The target is the BRCT domain of DNA ligase from Wolbachia pipientis subsp. Culex pipiens: SSDSFLNNKIIVFTGKLRAMSRGEAKVRAKVLGAKISSSLSTKTDYLIAGEDPGSKYKKAMELGVEILDEEQWNRLC

The starting binder is an antibody Fv: VH: QVQLVQSGAEVKKPGASVKVSCKGSGYDFAERSLHWVRQAPGQRLEWIGEIKPFIVETKYNQKFKGRVTLTVDISASTAYMELSSLRSEDTAVYYCARGVKVARNADGNIWGQGTLVTVSS VL: DVVMTQSPLSLPVTPGEPASISCRSSQSLLSSYGYTSLNWYLQKPGQSPQLLIIGVSNRLSGVPDRFSGSGSGTDFTLKISRVEAEDVGVYYCMQFSYSSITFGQGTKVEIK

The site includes a largely hydrophobic target patch (F5, Y46, L68, L76), charged neighbours (K9, D45, E66, R75), a loop around T42 and a helix bearing Y57 and M61. Binder residues are labelled heavy or light and numbered sequentially along each chain; all others belong to the target. Every structure and outcome here is computed, not measured. Each step is compared with the parent sequence, the best design so far.

## Step 1

Briefly: E to N at heavy position 57, F to Y at light position 96, and binding?

Result: Predicted to impair it. In the parent sequence, heavy E57 hydrogen-bonds to target Q72 and forms a salt bridge with R75, while light F96 rests against M61. The variant cannot be placed reliably, and neither mutation can be blamed alone.

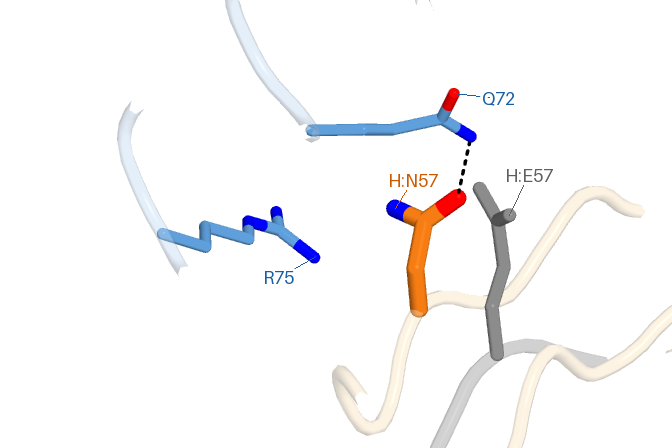
E to N at heavy position 57, with the old side chain gray, the new one orange, and target Q72 and R75 blue. Each close-up shows one of several predicted models, with close polar atoms joined by dashes; the text goes by what most predictions agree on, which may be fewer bonds.

## Step 2

Would Y to T at light position 33 make the binder better?

Result: Probably not; it looks worse in the prediction. Light Y33, in CDR-L1, lies against target P53 and Y57. Threonine may be too short to cover them, though its placement is uncertain.

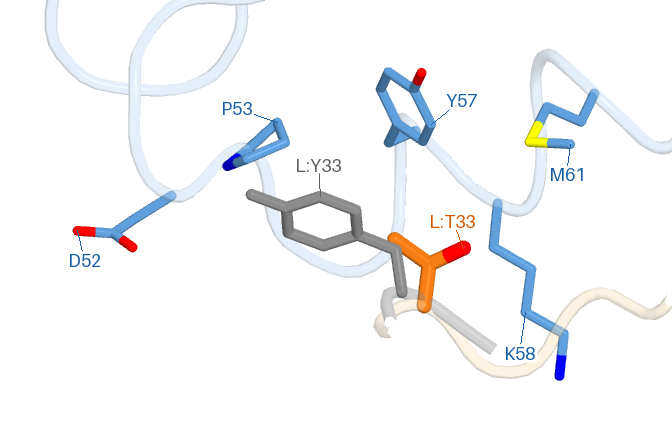
Y to T at light position 33, near target P53 and Y57.

## Step 3

Would Y to E at light position 33 give a stronger or weaker candidate for binding?

Result: Weaker, the prediction suggests. No dependable bound structure emerges, but a charged carboxylate seems a poor substitute for a ring against target P53 and Y57.

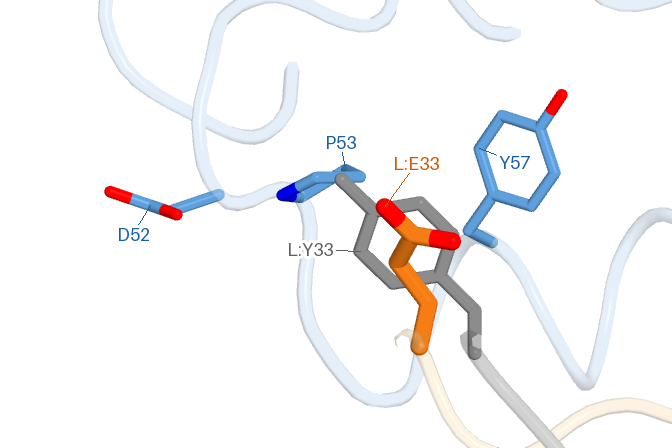
Y to E at light position 33, near target D52, P53 and Y57.

## Step 4

How does E to R at heavy position 57, with Y to I at light position 35, stack up against the parent sequence?

Result: Behind it on predicted binding. Arginine reverses the charge that pairs with target R75, and isoleucine removes the ring contacting K58, M61 and E62. Either could hurt; the new contacts are unresolved.

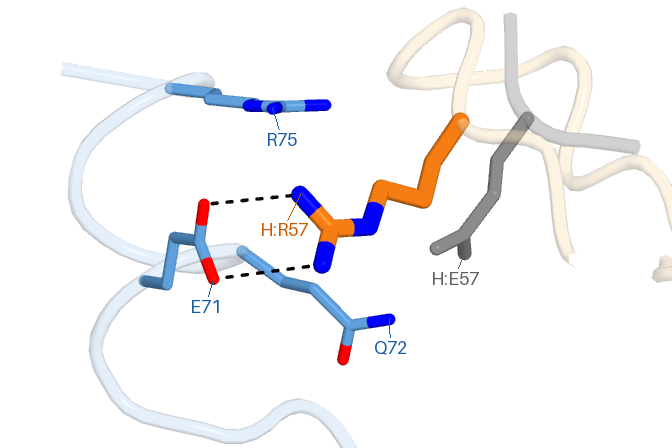
E to R at heavy position 57, near target Q72 and R75.

## Step 5

With E to M at heavy position 31 and F to K at heavy position 54, does the binder hold on any differently?

Result: Yes, it is predicted to lose hold. Methionine removes a negative charge near target D45, but lysine replaces a ring nestled among F5, Y46, E66 and L68. The variant's placement is unclear, and one mutation could mask the other's effect.

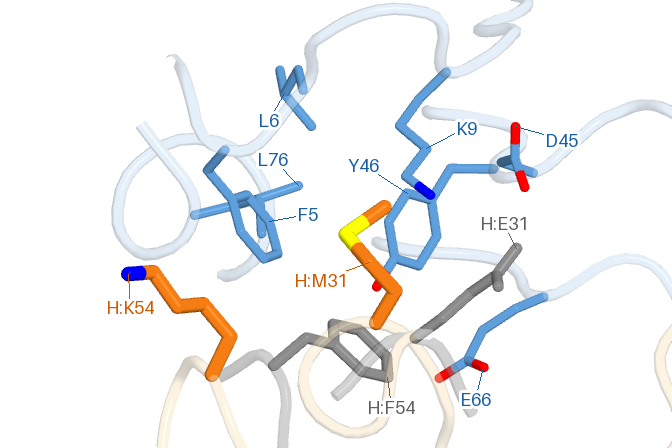
E to M at heavy position 31 and F to K at heavy position 54, near target F5, D45 and Y46.

## Step 6

Does Y to R at light position 35 weaken or strengthen binding?

Result: Weakens it, as modelled. Light Y35 lies along target K58, M61 and E62. Arginine lacks the aromatic ring and might repel K58, although no trustworthy structure shows this.

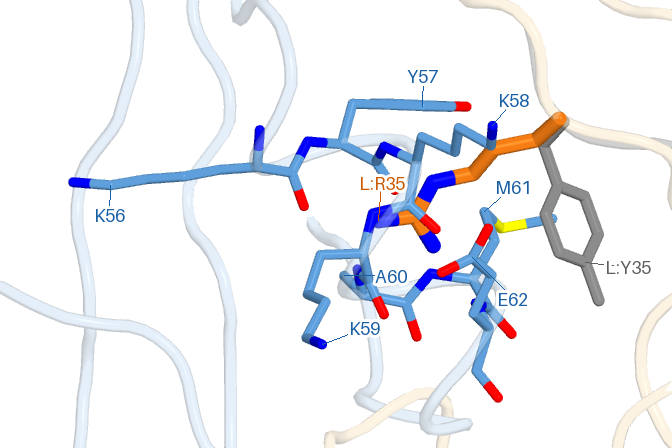
Y to R at light position 35, overlaid on the parent sequence's pose, near target K58, M61 and E62.

## Step 7

Briefly: F to K at heavy position 54, G to E at light position 34, and binding?

Result: Expected to impair it. Lysine again brings charge to a hydrophobic contact, while glutamate adds bulk where light G34 only grazes target K58. The effects cannot be separated, and the bound arrangement is uncertain.

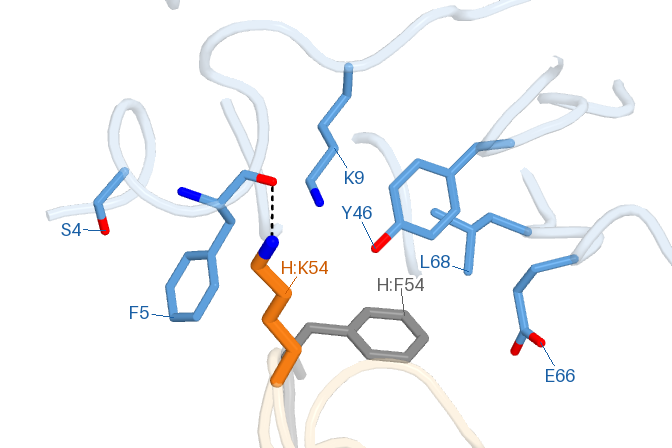
F to K at heavy position 54, near target F5, Y46 and L68.

## Step 8

Would F to I at heavy position 54 and K to Q at heavy position 101 make the binder better?

Result: Probably not; the computed outcome is worse. Isoleucine lacks the broad face of heavy F54, and glutamine cannot reproduce heavy K101's salt bridge with target D45. Either might matter, but the variant has no reliable pose.

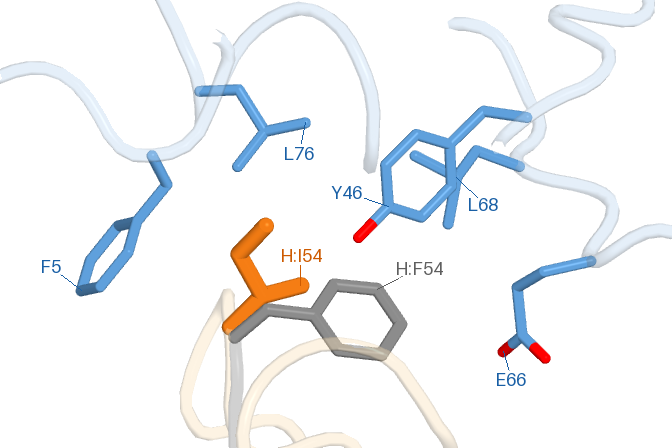
F to I at heavy position 54, near target F5, Y46 and L68.

## Step 9

Would E to H at heavy position 31 and V to Q at heavy position 100 give a stronger or weaker candidate?

Result: Far stronger, by prediction, and both are carried forward. Heavy E31 sits near the like-charged target D45. Histidine presumably relieves that repulsion, while contacting F5, K9 and Y46 and hydrogen-bonding to the F5 backbone. Heavy Q100, like the valine, only brushes the target.

Elsewhere, heavy S33 gains a backbone hydrogen bond to E66, heavy F54 reaches L76 and heavy I55 reaches R75, though heavy K101 loses its salt bridge. Neither mutation is tested alone.

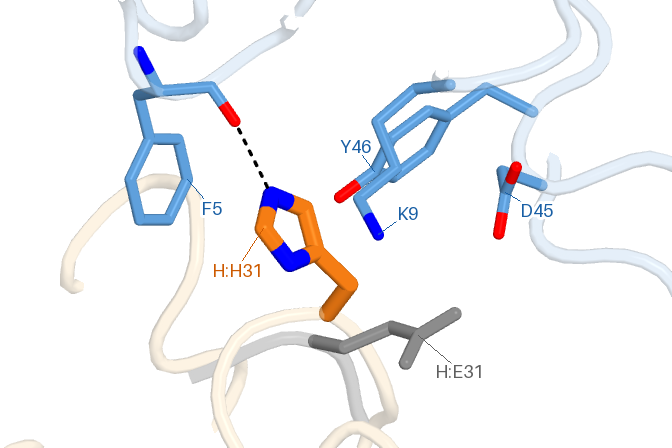
E to H at heavy position 31, near target F5, K9, D45 and Y46.

## Step 10

How does H to D at heavy position 31 stack up against the parent sequence?

Result: Far behind it on computed binding. Aspartate forms a salt bridge with target K9 but gives up histidine's contacts with F5 and Y46, and heavy S33 loses its hydrogen bonds to E66. A charge pair apparently cannot replace the ring's fit.

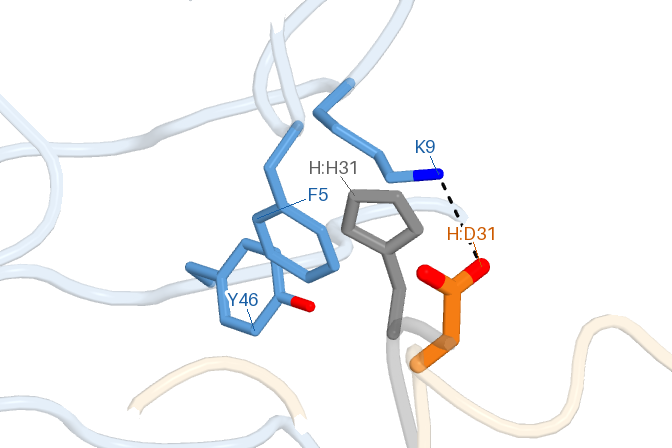
H to D at heavy position 31, near target F5, K9 and Y46.

## Step 11

With D to T at heavy position 28 and I to L at light position 54, does the binder hold on any differently?

Result: Yes, its predicted hold drops sharply. Heavy D28's salt bridge with target K9 disappears, and heavy H31 trades its Y46 contact and F5 hydrogen bond for a bond to K9. Light position 54, in the framework, touches the target only faintly either way. The heavy chain losses are a plausible cause, but are not isolated.

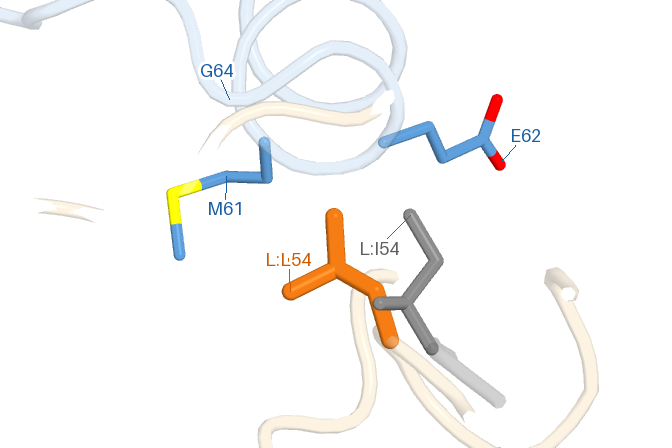
I to L at light position 54, near target M61, E62 and G64.

## Step 12

Does F to L at heavy position 54 weaken or strengthen binding?

Result: Weakens it, in the prediction. Leucine still meets target F5 and L76 but misses Y46, E66 and L68. Hydrophobicity alone seems insufficient: spanning this patch probably takes the ring, consistent with the lysine and isoleucine variants.

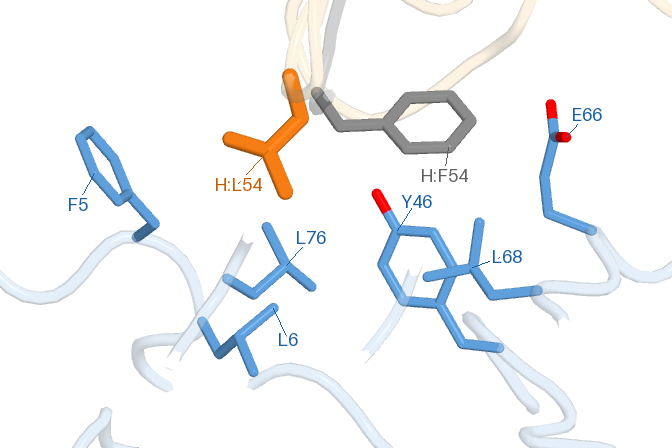
F to L at heavy position 54, near target F5, Y46, L68 and L76.

## Step 13

Briefly: S to E at heavy position 33, Y to F at light position 35, and binding?

Result: Predicted to impair it greatly. Heavy S33 hydrogen-bonds to target E66, which a glutamate would likely repel. Light Y35 also loses its hydroxyl, so the blame cannot be assigned, and the new contacts are unknown.

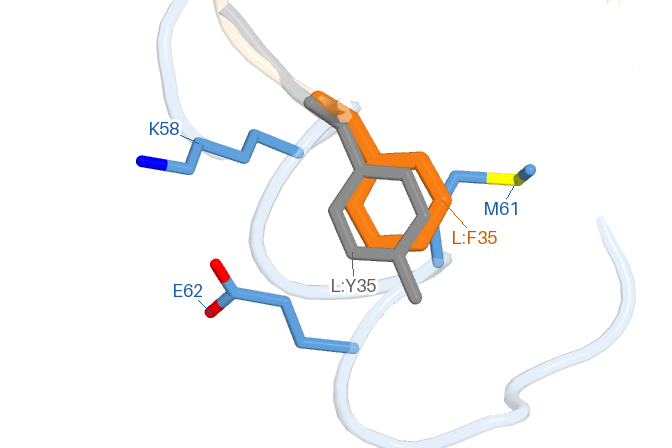
Y to F at light position 35, near target K58, M61 and E62.

## Step 14

Would Y to I at light position 33 make the binder better?

Result: Probably not; it looks far worse as modelled, with no convincing bound arrangement. Polar, acidic and aliphatic replacements all fall short, suggesting that target P53 and Y57 favor a flat aromatic partner.

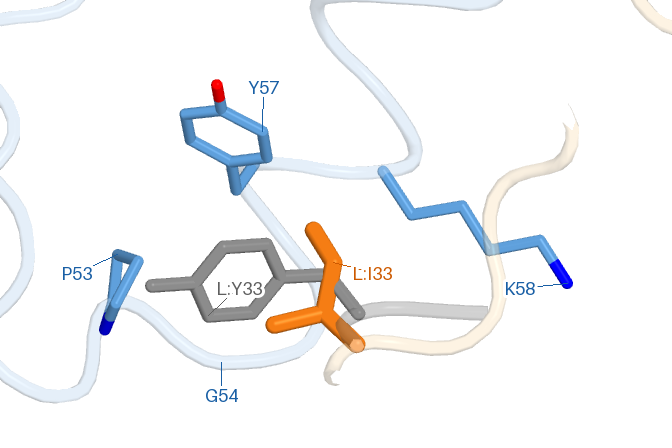
Y to I at light position 33, near target P53 and Y57.

## Step 15

Would S to T at heavy position 33 give a stronger or weaker candidate?

Result: Stronger, the computation suggests, and it joins the parent sequence. Threonine keeps serine's hydrogen bonds to target E66, while heavy D28 comes near the like-charged D45. These contacts do not explain the gain; perhaps the added methyl group steadies the loop.

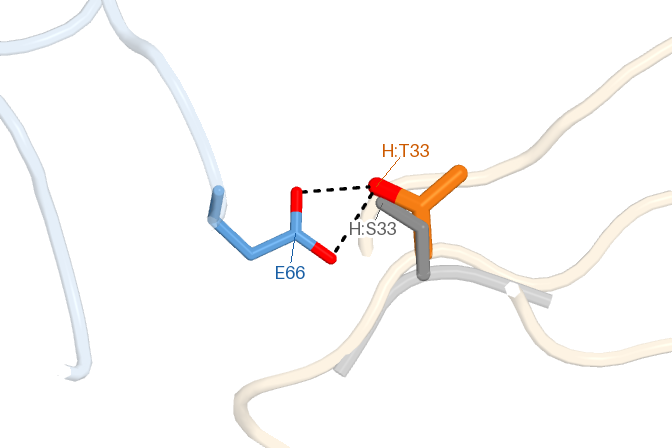
S to T at heavy position 33, near target E66.

## Step 16

How does E to G at heavy position 57 stack up against the parent sequence?

Result: Far behind it on predicted binding. Glycine forfeits the hydrogen bond to target Q72 and the salt bridge with R75, and heavy I55 also slips off R75. New contacts from heavy K52 to I67, L68 and Q72 apparently cannot compensate.

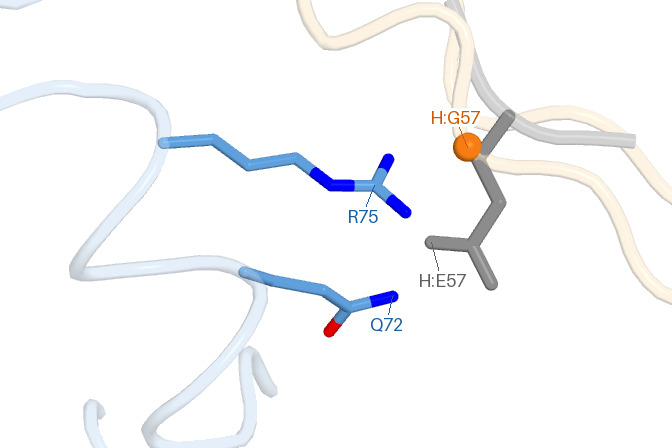
E to G at heavy position 57, near target Q72 and R75.

## Step 17

With K to R at heavy position 101 and S to N at light position 31, does the binder hold on any differently?

Result: Yes, it is predicted to hold on better, and both are kept. Heavy K101 hydrogen-bonds to the backbone of target T42; arginine's broader head bonds to the T44 backbone too. Light N31 hydrogen-bonds to Y57, whereas serine makes no lasting contact, and light Y35 shifts from E62 to Y57. Either mutation, or both, could supply the gain.

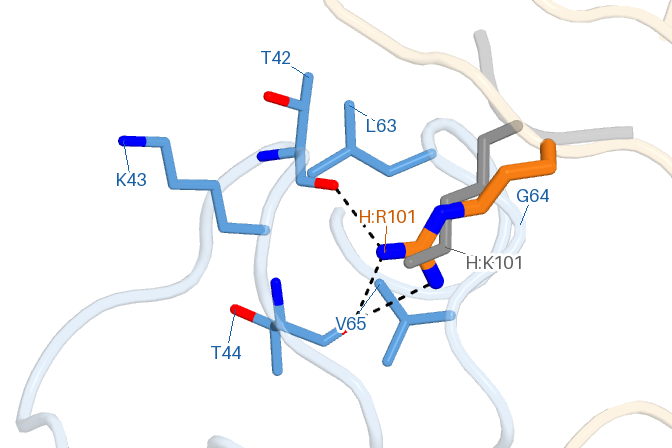
K to R at heavy position 101, near target T42, T44 and G64.

## Step 18

Do R to G at heavy position 101 and N to S at light position 31 weaken or strengthen binding?

Result: They weaken predicted binding. Their hydrogen bonds to target T42, T44 and Y57 vanish, and heavy V102 loses its packing and backbone bond with L63. Glycine may loosen CDR-H3, though its effect is not isolated.

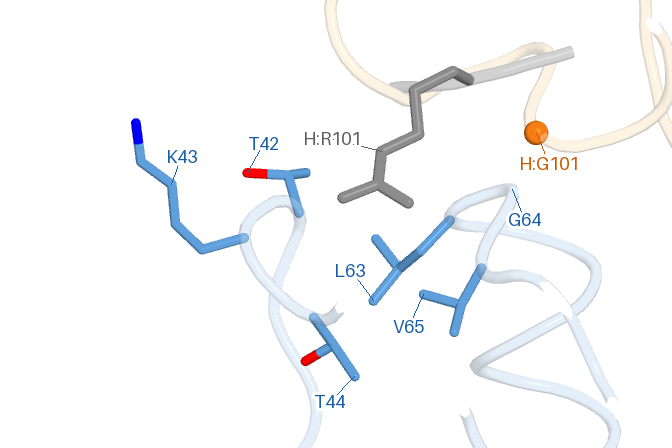
R to G at heavy position 101, near target T42, T44 and L63.

## The design and its interface

The best variant comes from step 17 and is predicted to bind far better than the start. It carries heavy H31, T33, Q100 and R101, and light N31.

Its sequence is: VH: QVQLVQSGAEVKKPGASVKVSCKGSGYDFAHRTLHWVRQAPGQRLEWIGEIKPFIVETKYNQKFKGRVTLTVDISASTAYMELSSLRSEDTAVYYCARGQRVARNADGNIWGQGTLVTVSS VL: DVVMTQSPLSLPVTPGEPASISCRSSQSLLNSYGYTSLNWYLQKPGQSPQLLIIGVSNRLSGVPDRFSGSGSGTDFTLKISRVEAEDVGVYYCMQFSYSSITFGQGTKVEIK

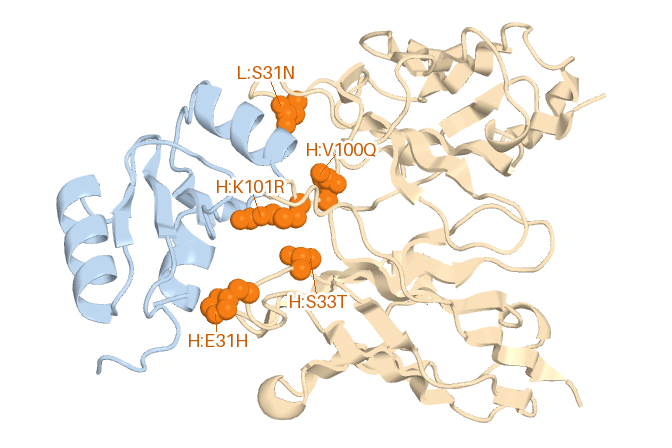
The final complex, with the target pale blue, the binder pale orange, and side chains that differ from the start as orange spheres.

The predictions favor rings on the target's nonpolar surfaces: heavy F54 and heavy H31 against F5 and Y46, light Y33 against P53 and Y57, and light Y35 along the helix at M61.

Around these, they favor matched polar partners: an acid at heavy position 57 for Q72 and R75, and a small hydroxyl side chain, preferably threonine, at heavy position 33 for E66. Paired mutations lend weaker support to heavy D28 for K9, heavy R101 for the T42 and T44 backbone, and light N31 for Y57.

They argue against trading those rings for smaller or charged side chains, putting an acid at heavy position 31 or, less certainly, heavy position 33, and cutting polar anchors back to glycine.